# Substitutions in a minibinder against a Caballeronia transcription regulator

## The starting interface

The starting design is an 86-residue minibinder that lays a strand and a helix against its target, a putative transcription regulator of an MDR efflux pump cluster from Caballeronia sordidicola, possibly one domain of that protein. Every structure and binding outcome described here is computed, and none is measured.

Target sequence: MTVASPAYIERQGEPANLDDLRQHVAVQYFSNRTGRVKDMNFVVDRISTTVKMQGTLAVNDAETYVMCGVQGAGIIQAPQFMLLPHLRSGTLVEVLPQWKTRPIP

Starting design: SKNEEEYEIEAEKDGVKITHRAEKEEDIPYLVIIALKTIKNMPISKKMLRQLKRLLRILEKVKDKDERTIKAIKLLNESIKKAESQ

Predicted structure:
Amino acid sequence: MTVASPAYIERQGEPANLDDLRQHVAVQYFSNRTGRVKDMNFVVDRISTTVKMQGTLAVNDAETYVMCGVQGAGIIQAPQFMLLPHLRSGTLVEVLPQWKTRPIP
Amino acid sequence: SKNEEEYEIEAEKDGVKITHRAEKEEDIPYLVIIALKTIKNMPISKKMLRQLKRLLRILEKVKDKDERTIKAIKLLNESIKKAESQ
């Protein structure tokens, strides 16, 4: 699920498509398992799309990653279950809903 | 597939890279339509041009082309022509 805070959206606008992501920043999530920053990932009609975005903040803790998104530091991608409290409170809102993310087992 | 890599179209501009990928030959028309609409404002690199030409050759050999395949071939030809005229 791709989300951003209302404050981020007010400041940077809401991306309408994947090309708009060139004008946005992501909070970077660094995976200890791969040793790499995780790119944005989308799946539509069995087409897998990855977007390597710009971003100045990188974290390796999932809780910190979500809270950086809540604070408006950038766009984030996380499983819906991690985002539910923030979606319910409105501190995070879905962006690019037409571009689905890969299901998490 | 004939190689280990999936079918893909990649574009990059201003440090941002967008890569669209399909696992099956039957999905190439969807790949082309989605990718070329998404990245239409990005430059066509030498690498991307090779990718587009490969996909065009594959689609041209398809028997009994459906509407989506015909549209994908048209988009590929337009993009290749634009890239080669510059």
């Amino acid at each position: 699920m791709t989300v951003a805070s209302p404050a981020y959206i007010e400041r940077q606008g809401e991306p309408a498509n994947l090309d708009d992501l060139r004008q946005h920043v992501a909070v970077q999530y660094f995976s200890n398992r791969t040793g790499r920053v995780k790119d944005m990932n989308f799946v539509v009609d069995r087409i897998s799309t990855t977007v390597k975005m710009q971003g100045t903040l990188a974290v390796n803790d999932a809780e910190t990653y979500v809270m950086c998104g809540v604070q408006g530091a950038g766009i984030i991608q996380a499983p819906q279950f991690m985002l539910l409290p923030h979606l319910r409170s409105g501190t995070l809102v879905e962006v690019l809903p037409q571009w689905k993310t890969r299901p998490i087992p | 597939s004939k190689n280990e890599e999936e079918y893909e179209i990649e574009a990059e501009k201003d440090g941002v890279k967008i890569t669209h990928r399909a696992e099956k030959e039957e999905d190439i028309p969807y790949l082309v339509i989605i990718a070329l609409k998404t990245i239409k404002n990005m430059p066509i690199s030498k690498k991307m041009l090779r990718q587009l030409k490969r996909l065009l050759r594959i689609l041209e050999k398809v028997k009994d082309k459906d509407e989506r395949t015909i549209k994908a071939i048209k988009l590929l030809n337009e993009s290749i022509k634009k890239a080669e005229s510059q």

The binder's second strand pairs with a target strand, with binder K17, T19 and R21 making backbone hydrogen bonds to target K52, T50 and S48. The binder's first helix covers target I47 and offers acidic side chains to target R46. At the other end, binder K13, D14, V16 and M42 surround target R22. Each design is built on, and compared with, the best so far, called the template. All substitutions are in the binder.

## The paired strand and its surroundings

T19N+Y30F alters a strand residue bonded to the backbone of target T50 and a helix residue resting on target I47. The model expects binding to fall sharply. No reliable pose emerges. Asparagine suits strands less well than threonine, which may contribute, but the loss of the tyrosine hydroxyl cannot be assessed separately.

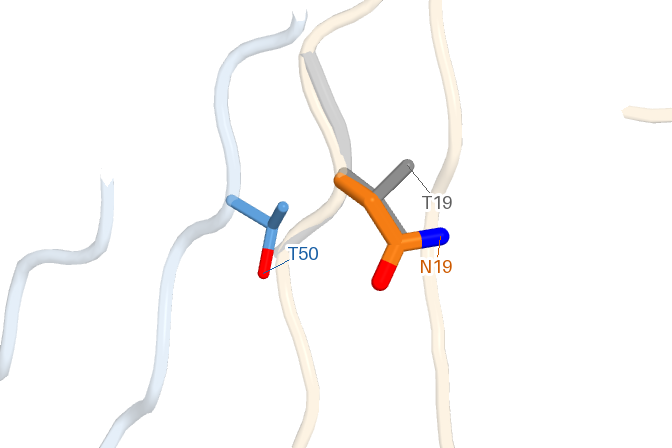
T19N beside target T50, with the old side chain in gray, the new one in orange and target residues in blue. Each close-up shows one of several predicted models, with close polar atoms joined by dashes; a bond that most other predictions lack is treated as absent in the text.

T19Q+R21W changes the residues paired with target T50 and S48. This variant should bind much less tightly than the template. Its placement is uncertain. Both original bonds use the backbone, so the side chains may act indirectly, through strand shape or crowding.

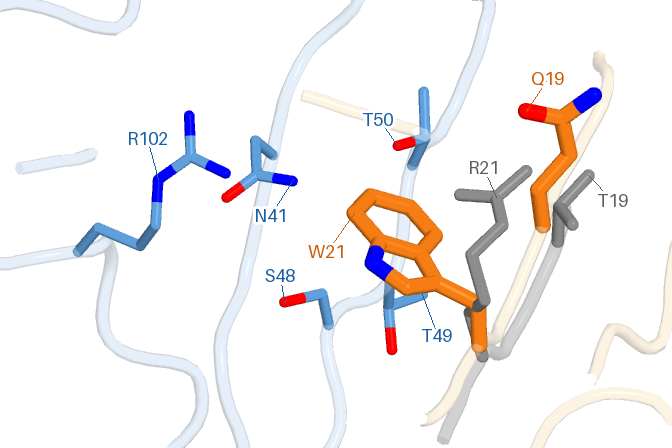
R21W and T19Q near target S48, T49 and T50.

I18T+N41R replaces a strand residue packed against target V51 and a loop residue that grazes target D19. Our calculations indicate that the pair strongly disfavors complex formation. The model cannot settle on a pose, possibly because the smaller, polar threonine covers V51 poorly.

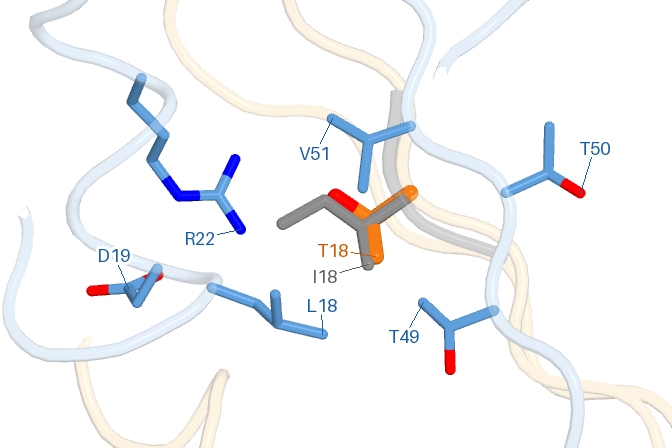
I18T among target L18, T49 and V51.

D27P+Y30I modifies the first helix, where D27 forms a salt bridge with target R46 and Y30 touches target I47. In the prediction, this seems to hurt binding badly. No dependable complex results. Proline removes the charge and a backbone hydrogen bond donor, either of which could matter.

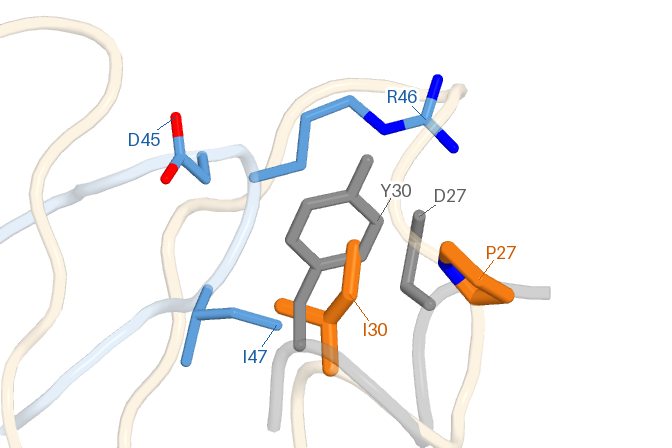
Y30I and D27P overlaid on the template's pose, near target D45, R46 and I47.

D14K+R21A changes a loop residue that bonds with target R22 and Q54, along with the strand partner of target S48. The model expects a steep drop in binding. The pose is unresolved, and a lysine facing R22 plausibly turns attraction into repulsion.

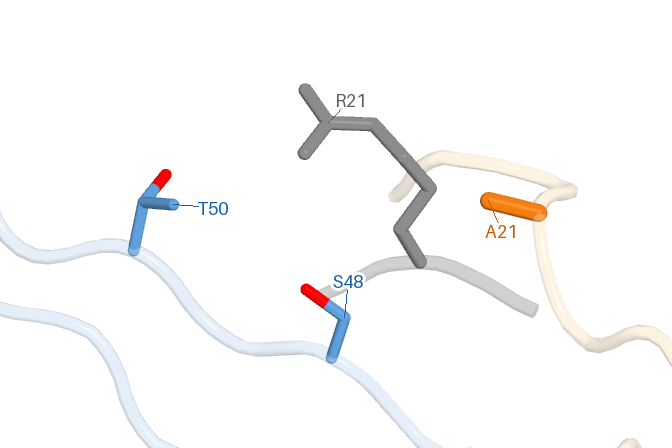
R21A overlaid on the template's pose, beside target S48 and T50.

V16G+T19I replaces the valine lying against target R22 and the threonine paired with target T50. The variant should bind less tightly than the template. Its contacts cannot be assigned reliably. Glycine gives up the valine's packing and may loosen the strand.

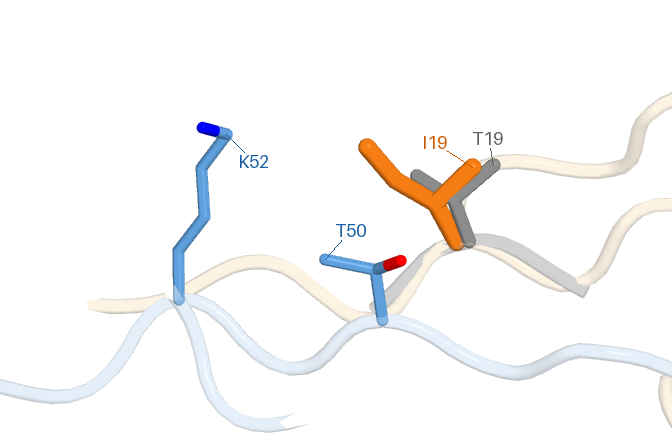
T19I near target T50 and K52.

K17H+A22H alters the backbone partner of target K52 and a small strand residue just within reach of target I47. Our calculations indicate that complex formation is heavily disfavored. No clear pose is found, and one possibility is that histidine is too large for the alanine's site.

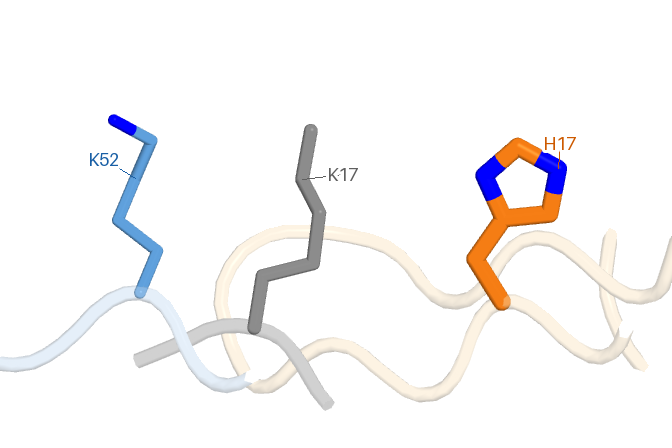
K17H overlaid on the template's pose, beside target K52.

R21I+T38Y changes the partner of target S48 and a helix residue packed on target L18. The pair seems to matter little for predicted binding, and the template is retained. I21 keeps the backbone bond, so the pairing evidently does not require arginine. Y38 only brushes target D19. Binder Y30 gains contact with target R46, while the D14 salt bridge and some packing by binder K13 and H20 disappear.

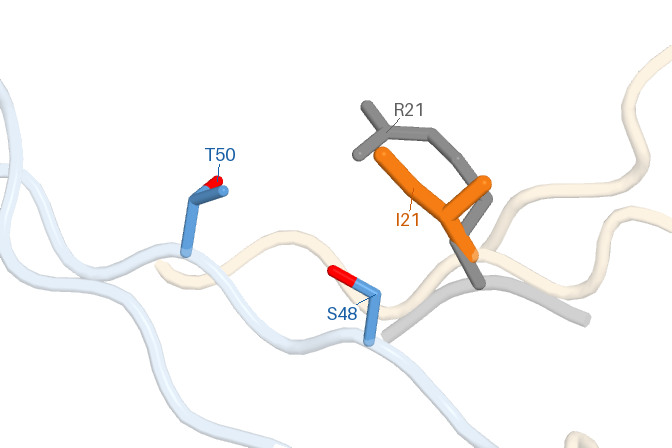
R21I beside target S48 and T50.

T19S+L31V shortens the residue paired with target T50 and a helix residue that covers target I47. The model expects binding to fall. It gives no trustworthy pose. Valine has less reach and suits helices less well than leucine, which could contribute.

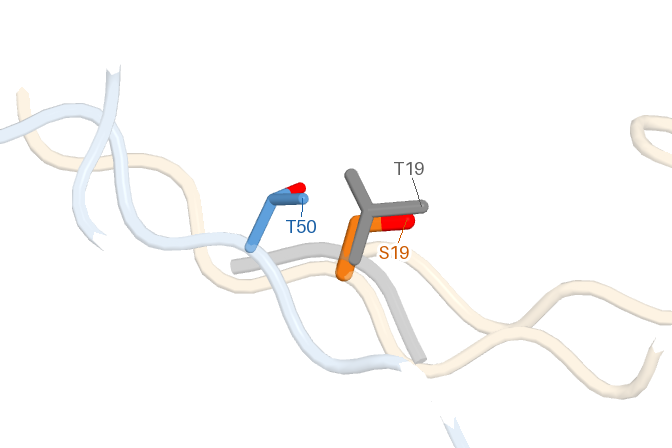
T19S beside target T50.

## The supporting helices and the interface edges

I39L+I70L changes residues in the first and third helices, neither in steady contact with the target. This variant should bind far more tightly, and it becomes the template. Neither leucine makes a lasting target contact, although binder H20 shifts its packing from target I47 to W99. The contacts do not explain so large a gain. Leucine may stabilize the helices or their packing within the binder.

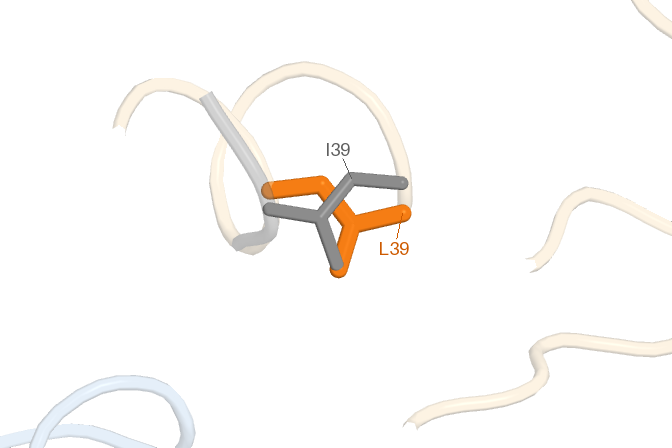
I39L, with no target residue close enough to be drawn.

T19S+A22L changes the partner of target T50 and the alanine at the fringe of target I47. Our calculations indicate that it strongly disfavors the complex. The binder has no well-defined placement. As with histidine, extra bulk at binder position 22 may be hard to accommodate.

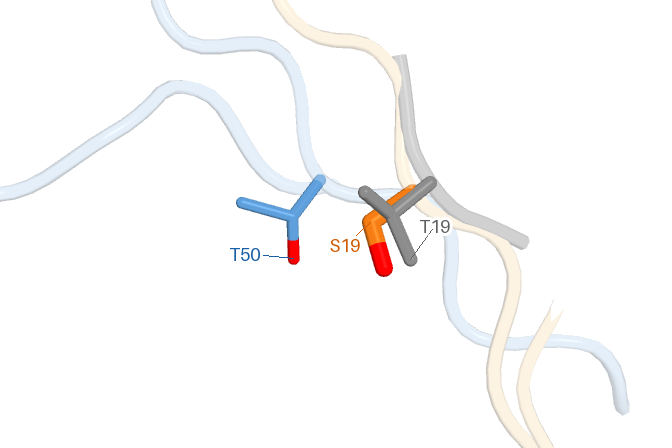
T19S next to target T50.

D14E+E26I alters acidic residues that form salt bridges with target R22 and R46, respectively. As modelled, this seems to hurt binding. E14 keeps its salt bridge but loses the backbone hydrogen bond to target Q54, and I26 has no steady contact. Either loss could account for the decline.

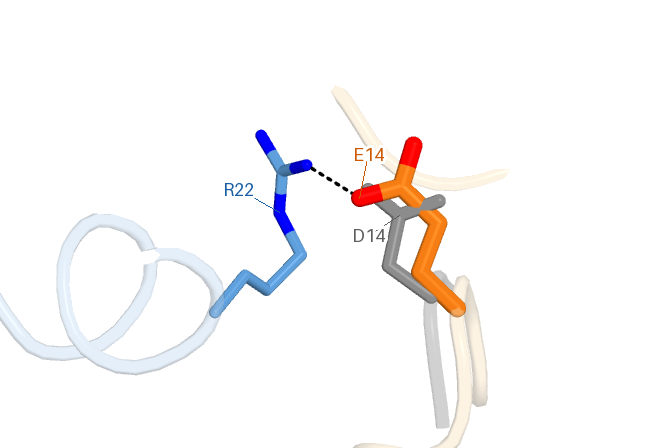
D14E beside target R22.

A11G+M42W changes a first-strand residue with no steady target contact and a loop residue resting on target R22. The model expects binding to rise, and both substitutions are carried forward. W42 packs against target D19 and R22 and hydrogen bonds to D19, while G11 still makes no steady contact. Binder H20 returns to target I47 and gives up its bond to T49, and both it and binder I34 leave target W99. The tryptophan's broad ring and NH donor offer a plausible explanation, though its effect is not isolated.

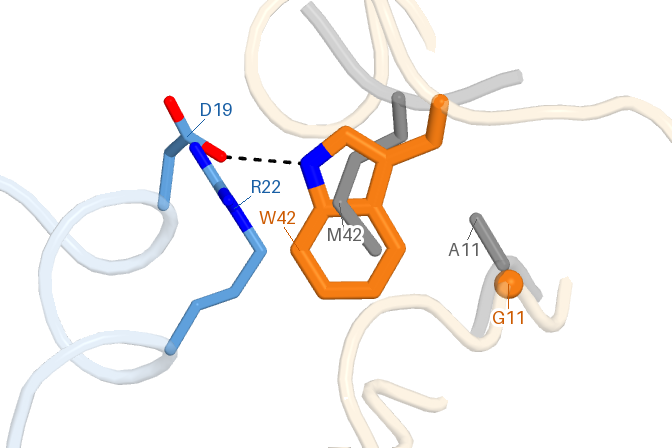
M42W and A11G, shown with target D19 and R22.

## The helix face, strand and adjoining loops

Y30D+L31S replaces helix residues that pack on target I47, with Y30 also touching target R46. The variant should bind much more weakly than the template. D30 scarcely reaches I47, S31 still touches it, and binder H20 loses it. Binder R21 also loses a hydrogen bond to target T50. Such short polar side chains probably cover I47 poorly, and the aspartate may be repelled by target D45.

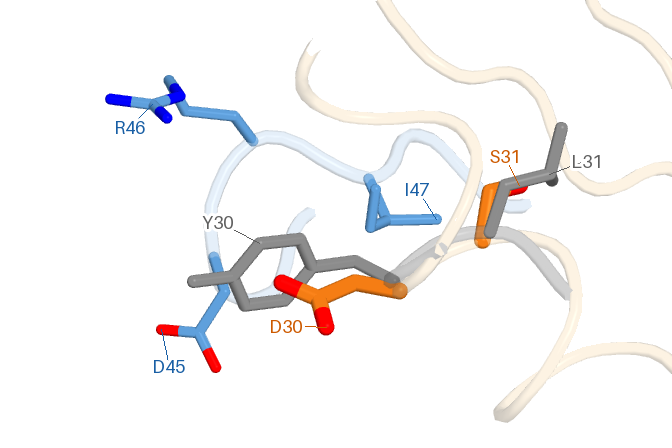
Y30D and L31S near target D45, R46 and I47.

K17I+I18H changes the strand partner of target K52 and the isoleucine packed against target L18 and V51. Our calculations indicate that complex formation is much less favorable. No credible pose remains. Together with the I18T design, this suggests that the patch prefers a nonpolar partner.

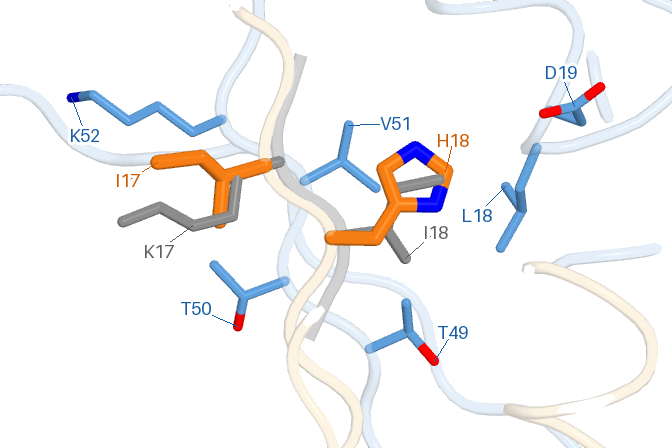
I18H and K17I near target L18, V51 and K52.

V16Y+L31M replaces residues lying against target R22 and I47, respectively. The pair seems to hurt predicted binding severely. Y16 hydrogen bonds to the backbone of target R22 and packs on R22 and M53, M31 stays on I47, and binder E26 gains a salt bridge to target R46. However, binder D14 loses its packing on R22 and its bond to target Q54, and binder H20 leaves I47. The large ring may displace the neighboring loop at a cost that the added contacts do not repay.

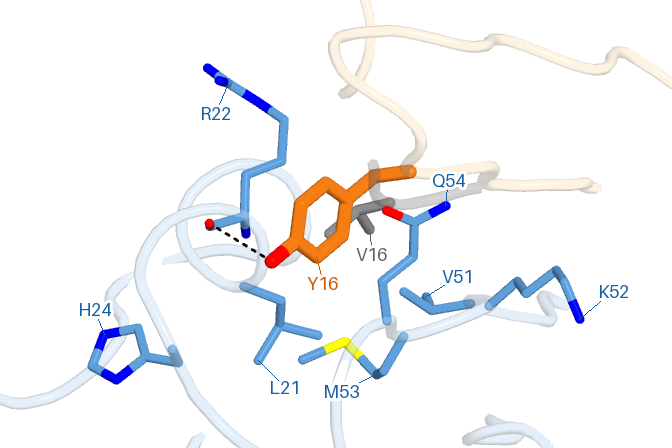
V16Y among target R22, M53 and Q54.

K24D+Y30Q changes a loop lysine and the tyrosine packed on target R46 and I47. The lysine has no steady contact in the template, though it lay near R46 in the starting design. The model expects binding to rise, and this design becomes the template. D24 forms a salt bridge with R46, as does binder E26. Q30 hydrogen bonds to target D45 while packing on D45 and I47. Binder H20 trades I47 for a bond to target T49, and binder I34 regains target W99. Better charge matching and glutamine's combination of length and polarity may both help.

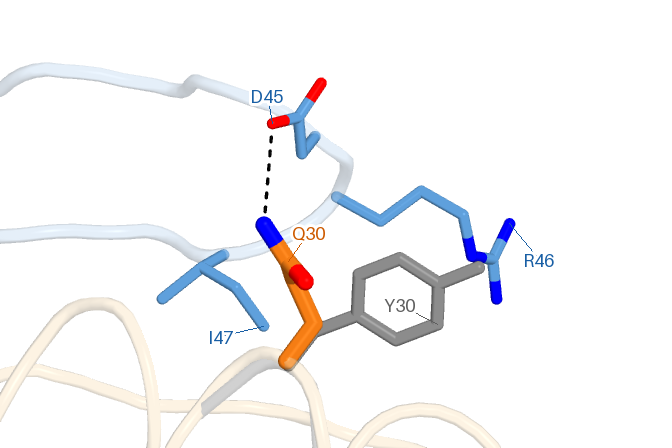
Y30Q beside target D45, R46 and I47.

D14G+A22P replaces the aspartate engaged with target R22 and Q54 and the alanine near target I47. This variant should bind far less tightly than the template. Its pose cannot be established. Glycine removes the charge, and proline is likely to distort the strand.

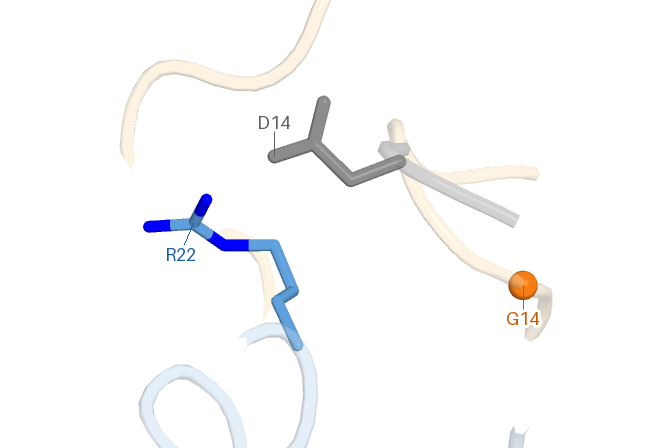
D14G overlaid on the template's pose, beside target R22.

## The resulting complex

The best design carries A11G+K24D+Y30Q+I39L+M42W+I70L. It is predicted to bind far better than the starting design, and its interface is modelled with confidence.

Final design: SKNEEEYEIEGEKDGVKITHRAEDEEDIPQLVIIALKTLKNWPISKKMLRQLKRLLRILEKVKDKDERTLKAIKLLNESIKKAESQ

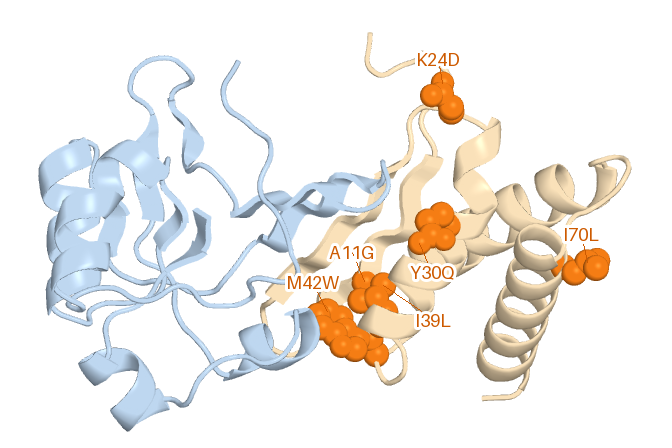
The final complex, with the target in pale blue, the binder in pale orange and side chains that differ from the start as orange spheres.

## What the target favors

The predictions favor an intact strand pairing between binder positions 17, 19 and 21 and target K52, T50 and S48. Isoleucine preserves the bond at position 21, whereas every design that replaces binder T19 fares worse. They also favor nonpolar cover, with binder I18 on target L18 and V51, binder L31 and I34 on target I47, and a compact binder V16 on target R22.

The target's arginines appear to prefer acidic partners: binder D14 for R22, and binder D24, E26 and D27 for R46. The best design also supplies hydrogen bond donors to target aspartates, with binder Q30 at D45 and binder W42 at D19. The largest predicted gain comes with leucines at binder positions 39 and 70, so residues without direct contacts also deserve attention.

The predictions argue against polar residues at binder position 18, glycine or a large ring at 16, bulk or proline at 22, proline at 27, shortened side chains at 30 and 31, and loss of the acid at 14. Because every substitution is tested with a partner, these preferences for individual positions remain inferences.